# Mutating a nanobody against a Puniceispirillum ribbon-helix-helix protein

The target is a ribbon-helix-helix domain-containing protein from Puniceispirillum.

Target sequence: MIQKRQKRNVRLAHLRTTIVLEPYIWECISDIMQRESIDLDWFCQEIDKRRQFSSLASSMRIVTLFYFRLLAHSYENSMKKQKAGTPILSAPTTARNPVDHLKSDNLRSAFNRFARNEKRV

Starting nanobody, numbered sequentially like the target: EVQLLESGGGLVQPGGSLRLSCAASGRTLSTFSMAWFRQAPGKERELVSEIVNENYTMYADSVKGRFTISRDNSKNTLYLQMNSLKPEDTAVYYCNAFGSDFSKTYDYWGQGTLVTVSS

Structure prediction before any mutation:
């Protein structure tokens, strides 16, 4: 069963806009926001700053996918270190507030990978 | 000013090996994604390999299993070990560092180092 898309209003730097995404994508974004201690407006603004060709909705799906893929790799490496007897670090760092320079490695890396893919030239 | 300086290119026979280095100066790049690109004569520049972060590295299908990318953050240096070289690997190889924060995108490029694979 395909779930109906849901709207959310967001505030970008100089305008307000409506984003339409699938309920599961909104759930994933809520998960990112909780993990990273960020809000939706900030998340959308950071993505909007980095996009060039993709729509904002598409960009949000892509960044969300990159984030969880990077998170999975982070846990895989932690498990490898545990098996080798190496002490592990705690779960990946989360950003505490919007002005931090993306201290979370996974969120920063997801934004960077998205931005690089947007620079075709 | 940030500078990326590639070295280690040269002429090598098919099946040979080369190790490219990219020394960065002017800024610490430890939080940047770093990559090697290449451009063969008459072709568009293409991604060869990228270190996205400490947990994730990718390779173009054409070099997978033959090339190894690595970085040494204490030396602010990126490496590309190229083994089992083929004539189609002939290109100018470019070092790239990419990062962004909430206000700016930073996209640094080196001048390139030539790799020629020929009998």
């Amino acid at each position: 069963m395909i779930q109906k898309r849901q709207k959310r209003n967001v505030r970008l730097a100089h305008l307000r806009t409506t984003i339409v995404l699938e309920p599961y994508i909104w759930e994933c974004i809520s998960d990112i926001m909780q993990r990273e201690s960020i809000d939706l407006d900030w998340f959308c603004q950071e993505i909007d700053k980095r996009r060039q060709f993709s729509s904002l909705a598409s960009s949000m799906r892509i960044v969300t996918l990159f984030y969880f893929r990077l998170l999975a790799h982070s846990y895989e490496n932690s498990m490898k270190k545990q098996k080798a007897g190496t002490p592990i670090l705690s779960a990946p760092t989360t950003a505490r507030n919007p002005v931090d320079h993306l201290k979370s490695d996974n969120l920063r890396s997801a934004f960077n990978r998205f931005a690089r893919n947007e620079k075709r030239v | 000013e940030v500078q990326l300086l590639e070295s280690g290119g040269g002429l090598v026979q098919p099946g040979g090996s080369l190790r490219l280095s990219c020394a960065a100066s002017g800024r610490t790049l430890s939080t940047f994604s770093m990559a090697w690109f290449r451009q063969a004569p008459g072709k568009e520049r293409e991604l060869v390999s990228e270190i996205v972060n400490e947990n994730y590295t990718m390779y173009a299908d054409s070099v997978k299993g033959r090339f190894t990318i690595s970085r040494d953050n204490s030396k602010n240096t990126l490496y590309l070990q190229m083994n089992s070289l083929k004539p189609e690997d002939t290109a100018v190889y470019y070092c790239n560092a990419f990062g962004s924060d909430f206000s700016k995108t930073y996209d640094y490029w080196g001048q390139g180092t030539l790799v020629t694979v020929s009998s």

All structures and binding outcomes here are predictions drawn from modelled interfaces, and none is measured.

## 1. Asn53→Ser

The starting nanobody is the initial template, the best design so far against which each round is compared. Its CDR2 residue Asn53 hydrogen-bonds to and packs against target Asp105 and Ser109. With serine, predicted affinity is essentially unchanged, and the template stays. Ser53 only grazes the target, but new contacts from binder residues 52, 54 and 55 may compensate.

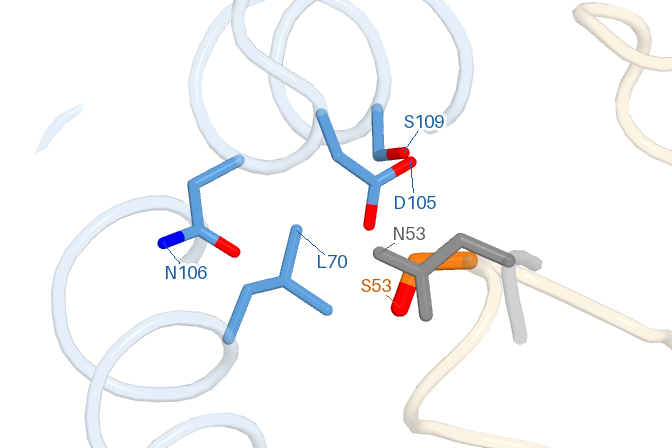
Asn53→Ser near target Leu70, Asp105 and Ser109, with the old side chain gray, the new one orange and target residues blue. Here and below, any dashes link polar atoms that lie close in one sampled model; the discussion ignores those that don't recur across predictions.

## 2. Asn55→Arg

Asn55 in CDR2 lies against target His73, Ser74 and Asn77, hydrogen-bonding to the last. The mutation is predicted to impair binding severely and is dropped. No reliable pose emerges, perhaps because a long, charged side chain cannot fit where the compact amide meets this helix.

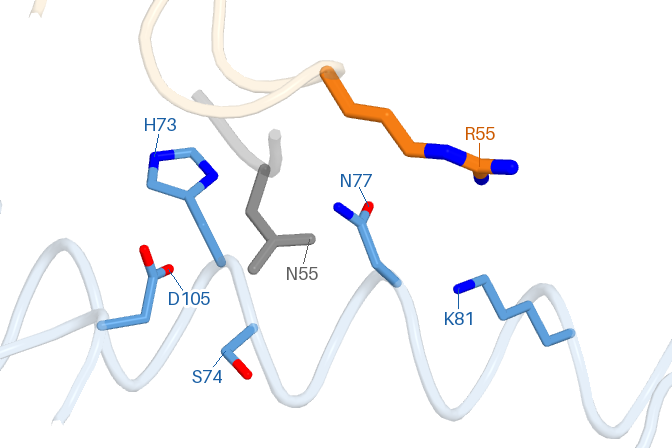
Asn55→Arg overlaid on the template pose, near target His73, Ser74 and Asn77.

## 3. Ser103→Asn

Ser103 in CDR3 just brushes target Lys49. The modelled interaction holds level, so serine stays. Asn103 finds no consistent partner, suggesting that this position contributes little.

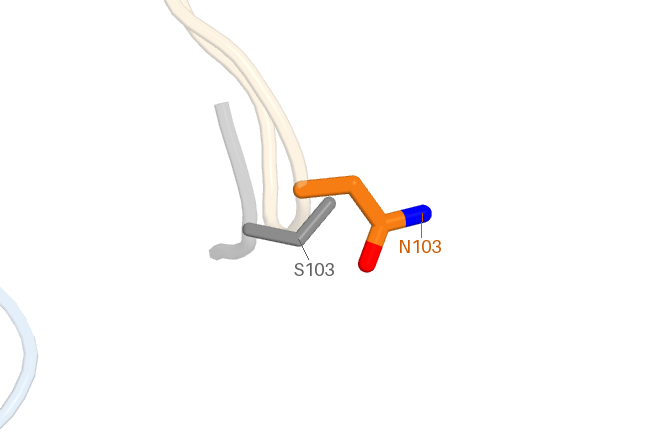
Ser103→Asn, with no target residue close enough to draw.

## 4. Ser33→Tyr/Val52→Gln

Ser33 in CDR1 hydrogen-bonds to target Arg116 through both backbone and side chain, while Val52 in CDR2 packs against target Arg113. Predicted affinity decreases sharply, and the pair is discarded. The model cannot place this variant with confidence. Larger side chains may crowd the arginines, but the two effects cannot be separated.

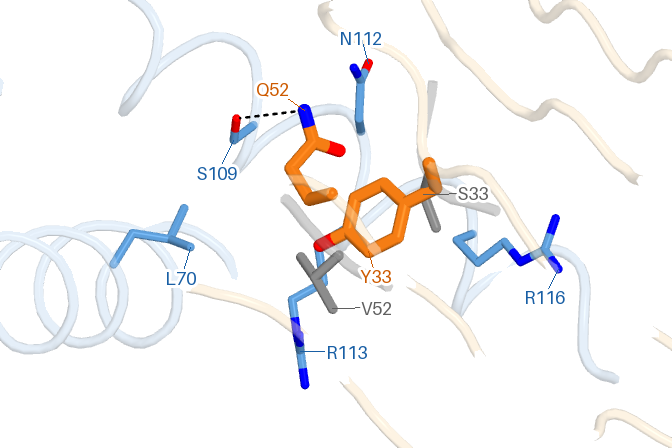
Ser33→Tyr/Val52→Gln near target Arg113 and Arg116.

## 5. Asn53→Met

Methionine replaces the amide that hydrogen-bonds to target Asp105 and Ser109. The score shows no real difference, and the template stands. Met53 packs against target Leu70, Asn106 and Ser109, so nonpolar contact may substitute for the lost bonds.

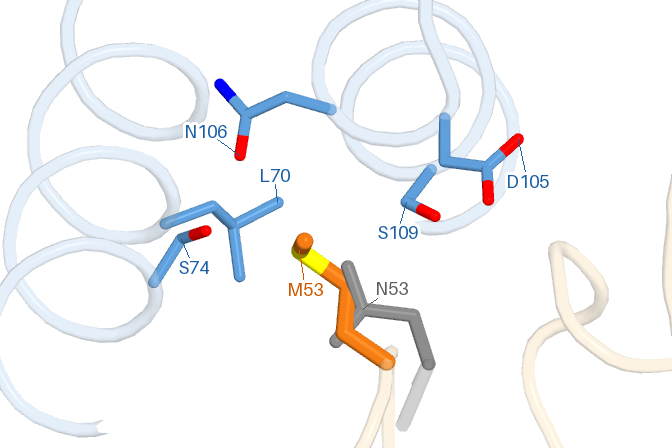
Asn53→Met near target Leu70, Asn106 and Ser109.

## 6. Phe98→Arg

Phe98 in CDR3 rests against target Asn112, Ala115, Arg116 and Lys119. The modelled interaction gets much weaker, and phenylalanine is retained. The variant's pose is uncertain. Arginine probably loses the ring's broad packing while bringing positive charge to an already basic patch.

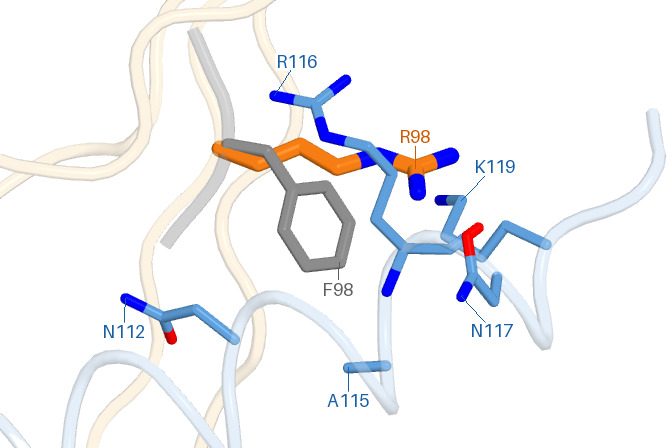
Phe98→Arg overlaid on the template pose, near target Asn112, Ala115, Arg116 and Lys119.

## 7. Phe98→Asp/Thr105→Trp

Aspartate replaces the same ring, and tryptophan replaces CDR3 Thr105, which has no steady partner. The pair is far inferior by the score and is not kept. Again there is no dependable pose. Variants with either charge at position 98 fare poorly, consistent with a need for the ring, although Trp105 could also be responsible here.

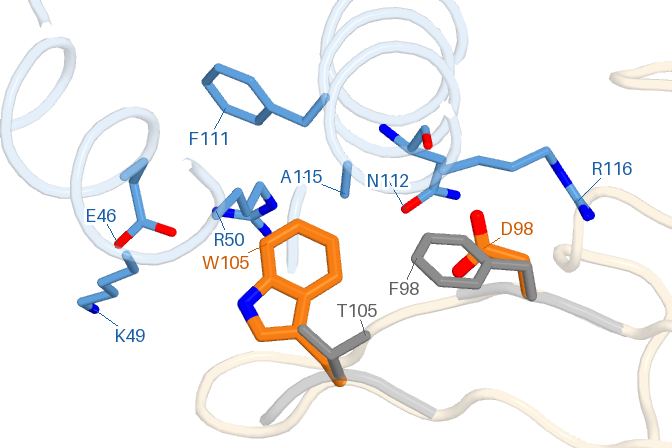
Phe98→Asp/Thr105→Trp overlaid on the template pose, near target Arg50, Asn112, Ala115 and Arg116.

## 8. Asn53→Leu/Phe102→Val

Asn53 bonds to target Asp105 and Ser109, and Phe102 in CDR3 makes a backbone hydrogen bond to target Lys49. Together the mutations are expected neither to help nor to hurt, leaving the template unchanged. Leu53 packs against target Leu70, Asp105 and Ser109, while Val102 only skims Lys49. The ring at 102 seems dispensable in this template.

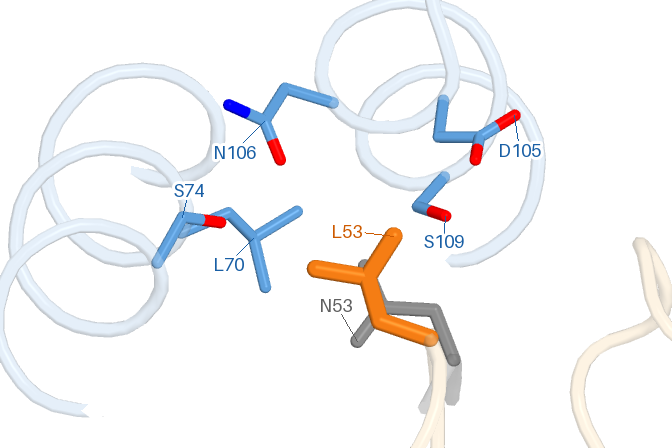
Asn53→Leu near target Leu70, Asp105 and Ser109.

## 9. Ser100→Asp/Thr105→Ile

Ser100 in CDR3 hydrogen-bonds to target Arg50 and Asn112, whereas Thr105 makes no lasting contact. The pair is predicted to improve binding and enters the template. Asp100 forms a salt bridge with Arg50 and keeps the backbone bond to Asn112, while Ile105 grazes Arg50. Binder Phe102 now packs against target Trp42, Lys103 and Leu107, though binder Asn53 loses its bond to target Asp105. Charge pairing and a resettled loop plausibly explain the gain, but neither mutation is tested alone.

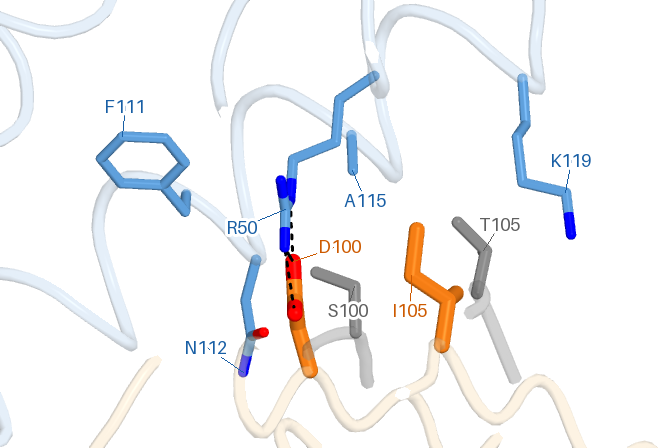
Ser100→Asp/Thr105→Ile near target Arg50, Asn112 and Lys119.

## 10. Gly99→Leu

Gly99 in CDR3 makes only marginal contact with target Asn112. Predicted affinity increases, and leucine is carried forward. Leu99 itself merely brushes target Arg108 and Asn112, but binder Asp107 and Trp109 gain packing against target Lys119 and Val121, respectively. The benefit may be indirect, since replacing glycine restricts a loop's flexibility.

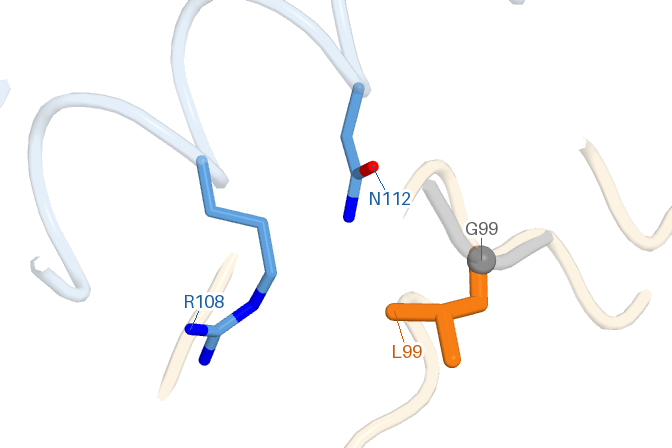
Gly99→Leu near target Arg108 and Asn112.

## 11. Met58→Ile

Met58 in CDR2 lightly touches target Arg113. Predicted binding is about the same with isoleucine, which is not adopted. Ile58 packs against Arg113 as binder Val52 loses that contact, so the gain and loss may cancel.

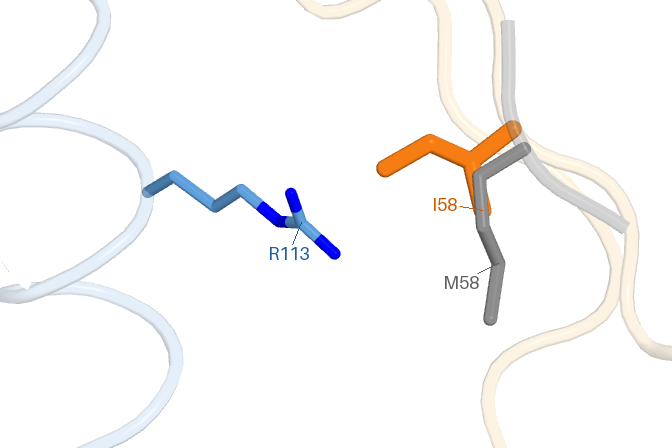
Met58→Ile beside target Arg113.

## 12. Phe102→Ile

In the current template, Phe102 packs against target Trp42, Leu107, Arg108 and Phe111. Isoleucine is expected to hurt considerably and is rejected. It makes no stable contact, probably because it cannot fill this largely hydrophobic site. Valine was tolerated in round 8, but that was before the ring settled here.

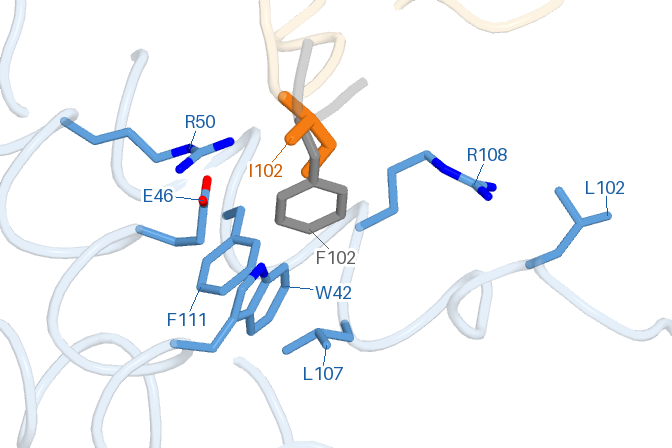
Phe102→Ile near target Trp42, Leu107, Arg108 and Phe111.

## 13. Asp107→Leu

Binder Asp107 in CDR3 packs against target Lys119 and forms a salt bridge with it. The modelled interaction gets stronger, and this variant becomes the template. The new leucine packs against target Val121, as do binder Phe98 and framework Phe37. A hydrophobic cluster around the target's last residue appears to outweigh the lost ion pair.

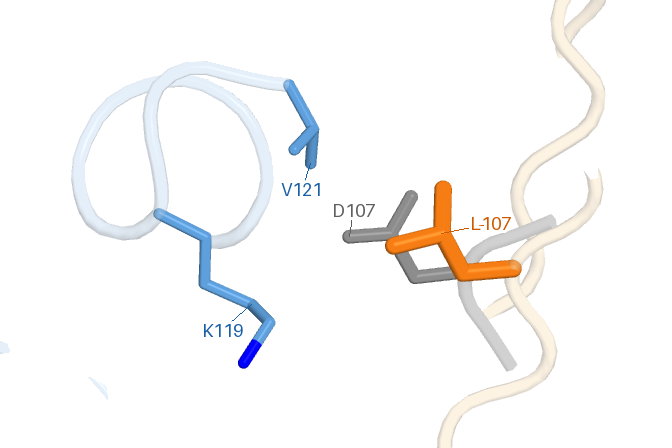
Asp107→Leu near target Lys119 and Val121.

## 14. Asn96→Asp

Asn96 in CDR3 hydrogen-bonds to target Arg116. The mutation is inferior by the score, so asparagine remains. Asp96 does form a salt bridge with Arg116, but binder Phe37, Phe98 and Leu107 all lose their packing on target Val121. The ion pair seems a poor trade for that cluster.

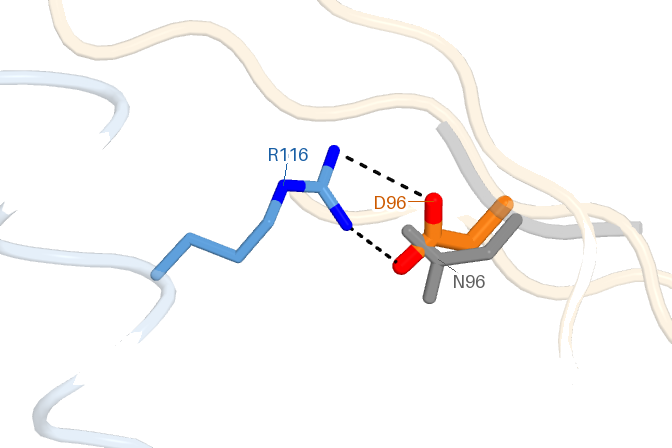
Asn96→Asp beside target Arg116.

## 15. Phe102→Arg

The Phe102 ring now contacts target Trp42, Glu46, Lys103, Leu107, Arg108 and Phe111. Predicted affinity decreases steeply with arginine, and the template is kept. Arg102 only skirts target Glu46, Arg50 and His101. As with isoleucine, the likely cost is vacating the site that the ring fills.

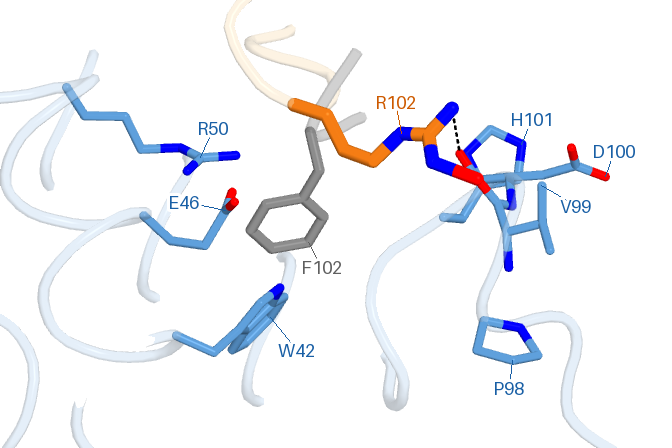
Phe102→Arg near target Trp42, Glu46, Arg50 and His101.

## 16. Met58→Ile

This mutation returns on the template carrying Leu107, where Met58 still grazes target Arg113. Once more the score scarcely moves, and methionine stays. Ile58 makes similarly faint contact, suggesting a peripheral position.

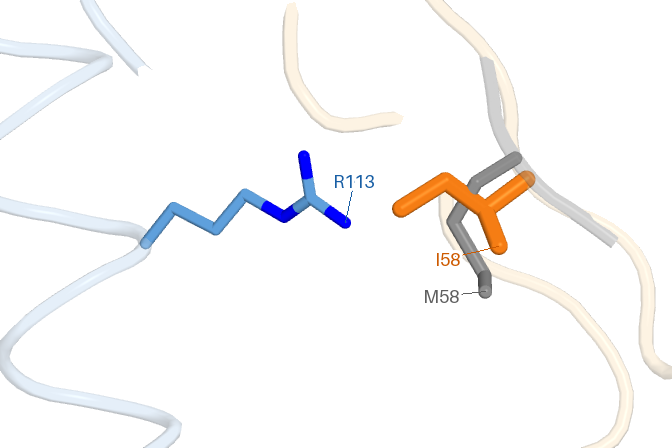
Met58→Ile next to target Arg113.

## 17. Tyr56→Lys

Tyr56 in CDR2 hydrogen-bonds to target Arg69 and packs against target Leu70 and His73. Lysine is predicted to impair binding greatly and is set aside. No trustworthy pose results. Losing the ring and placing positive charge near Arg69 may both contribute.

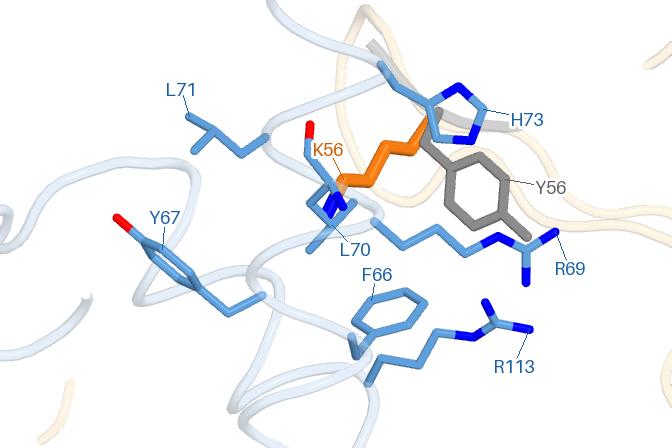
Tyr56→Lys overlaid on the template pose, near target Arg69, Leu70 and His73.

## 18. Tyr56→Asn

Asparagine replaces the same tyrosine beside target Arg69, Leu70 and His73. The modelled interaction gets weaker, and tyrosine is retained. Asn56 still packs against Leu70 and His73 but lacks the Arg69 bond, and binder Asn53 and Asn55 lose some packing. The neutral amide probably avoids lysine's repulsion yet lacks tyrosine's reach.

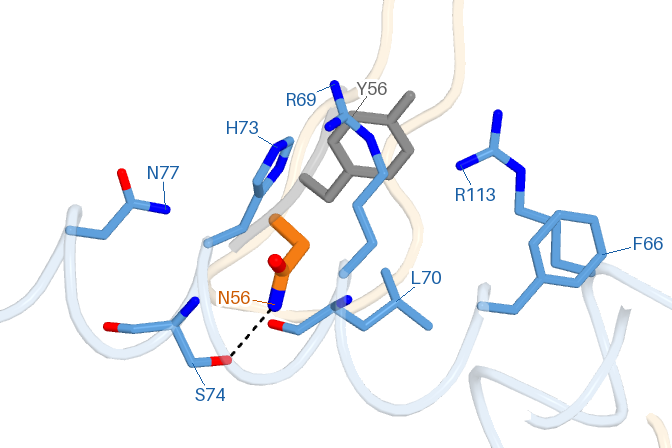
Tyr56→Asn near target Arg69, Leu70 and His73.

## 19. Glu50→Arg

Glu50 in CDR2 packs against target Arg116 and forms a salt bridge with it. The mutation is expected to hurt badly and is not taken up. The model finds no convincing pose, presumably because charge reversal turns attraction into repulsion.

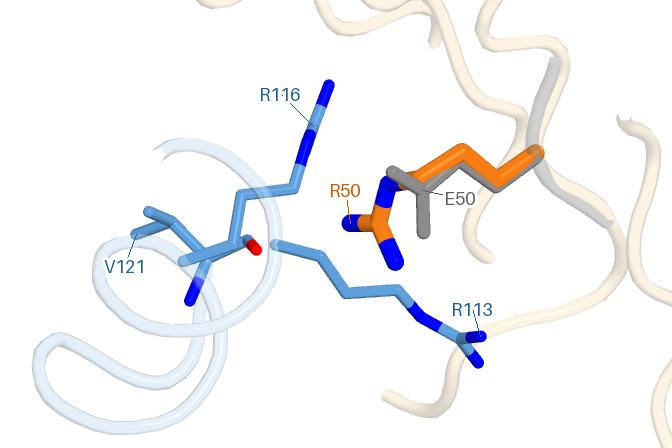
Glu50→Arg overlaid on the template pose, near target Arg113 and Arg116.

## The resulting design

The best design is the template from round 13, carrying Gly99→Leu/Ser100→Asp/Thr105→Ile/Asp107→Leu, all in CDR3. Its predicted binding is far stronger than that of the starting nanobody, and its interface is modelled with confidence.

Final sequence: EVQLLESGGGLVQPGGSLRLSCAASGRTLSTFSMAWFRQAPGKERELVSEIVNENYTMYADSVKGRFTISRDNSKNTLYLQMNSLKPEDTAVYYCNAFLDDFSKIYLYWGQGTLVTVSS

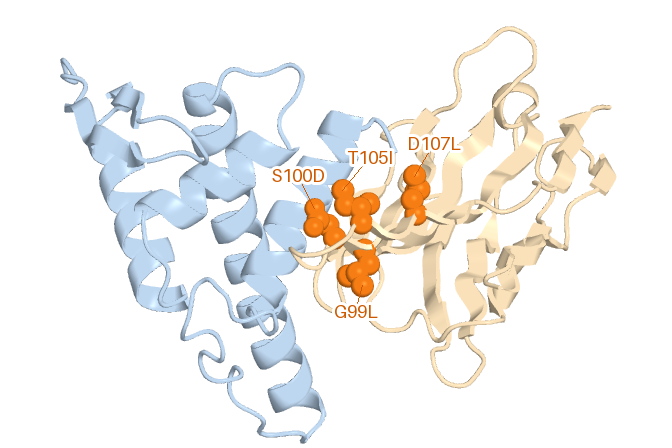
The final complex, with the target pale blue, the binder pale orange and side chains that differ from the start as orange spheres.

## What the target wants

The predictions favor aromatic binder residues at the main packing sites: Phe98 against the helix bearing target Ala115 and Arg116, Phe102 beside target Trp42 and Phe111, and Tyr56 reaching target Arg69. They also favor nonpolar packing around target Val121, supplied by binder Phe37, Phe98, Leu107 and Trp109, and leucine over glycine at binder position 99.

Polar contacts appear to matter too. Binder Glu50, Ser33 and Asn96 hold target Arg116, and the compact Asn55 bonds to target Asn77. Binder Asp100 pairs with target Arg50, though its predicted benefit is shared with Ile105. Binder positions 53, 58 and 103 tolerate the substitutions tried.

The predictions argue against positive charge at binder positions 50, 55, 56, 98 and 102, which face a largely basic surface, and against enlarging 33 and 52 together. Acidic residues are not automatically favored: at binder positions 96 and 107, a salt bridge is predicted to be worth less than the hydrophobic packing it displaces.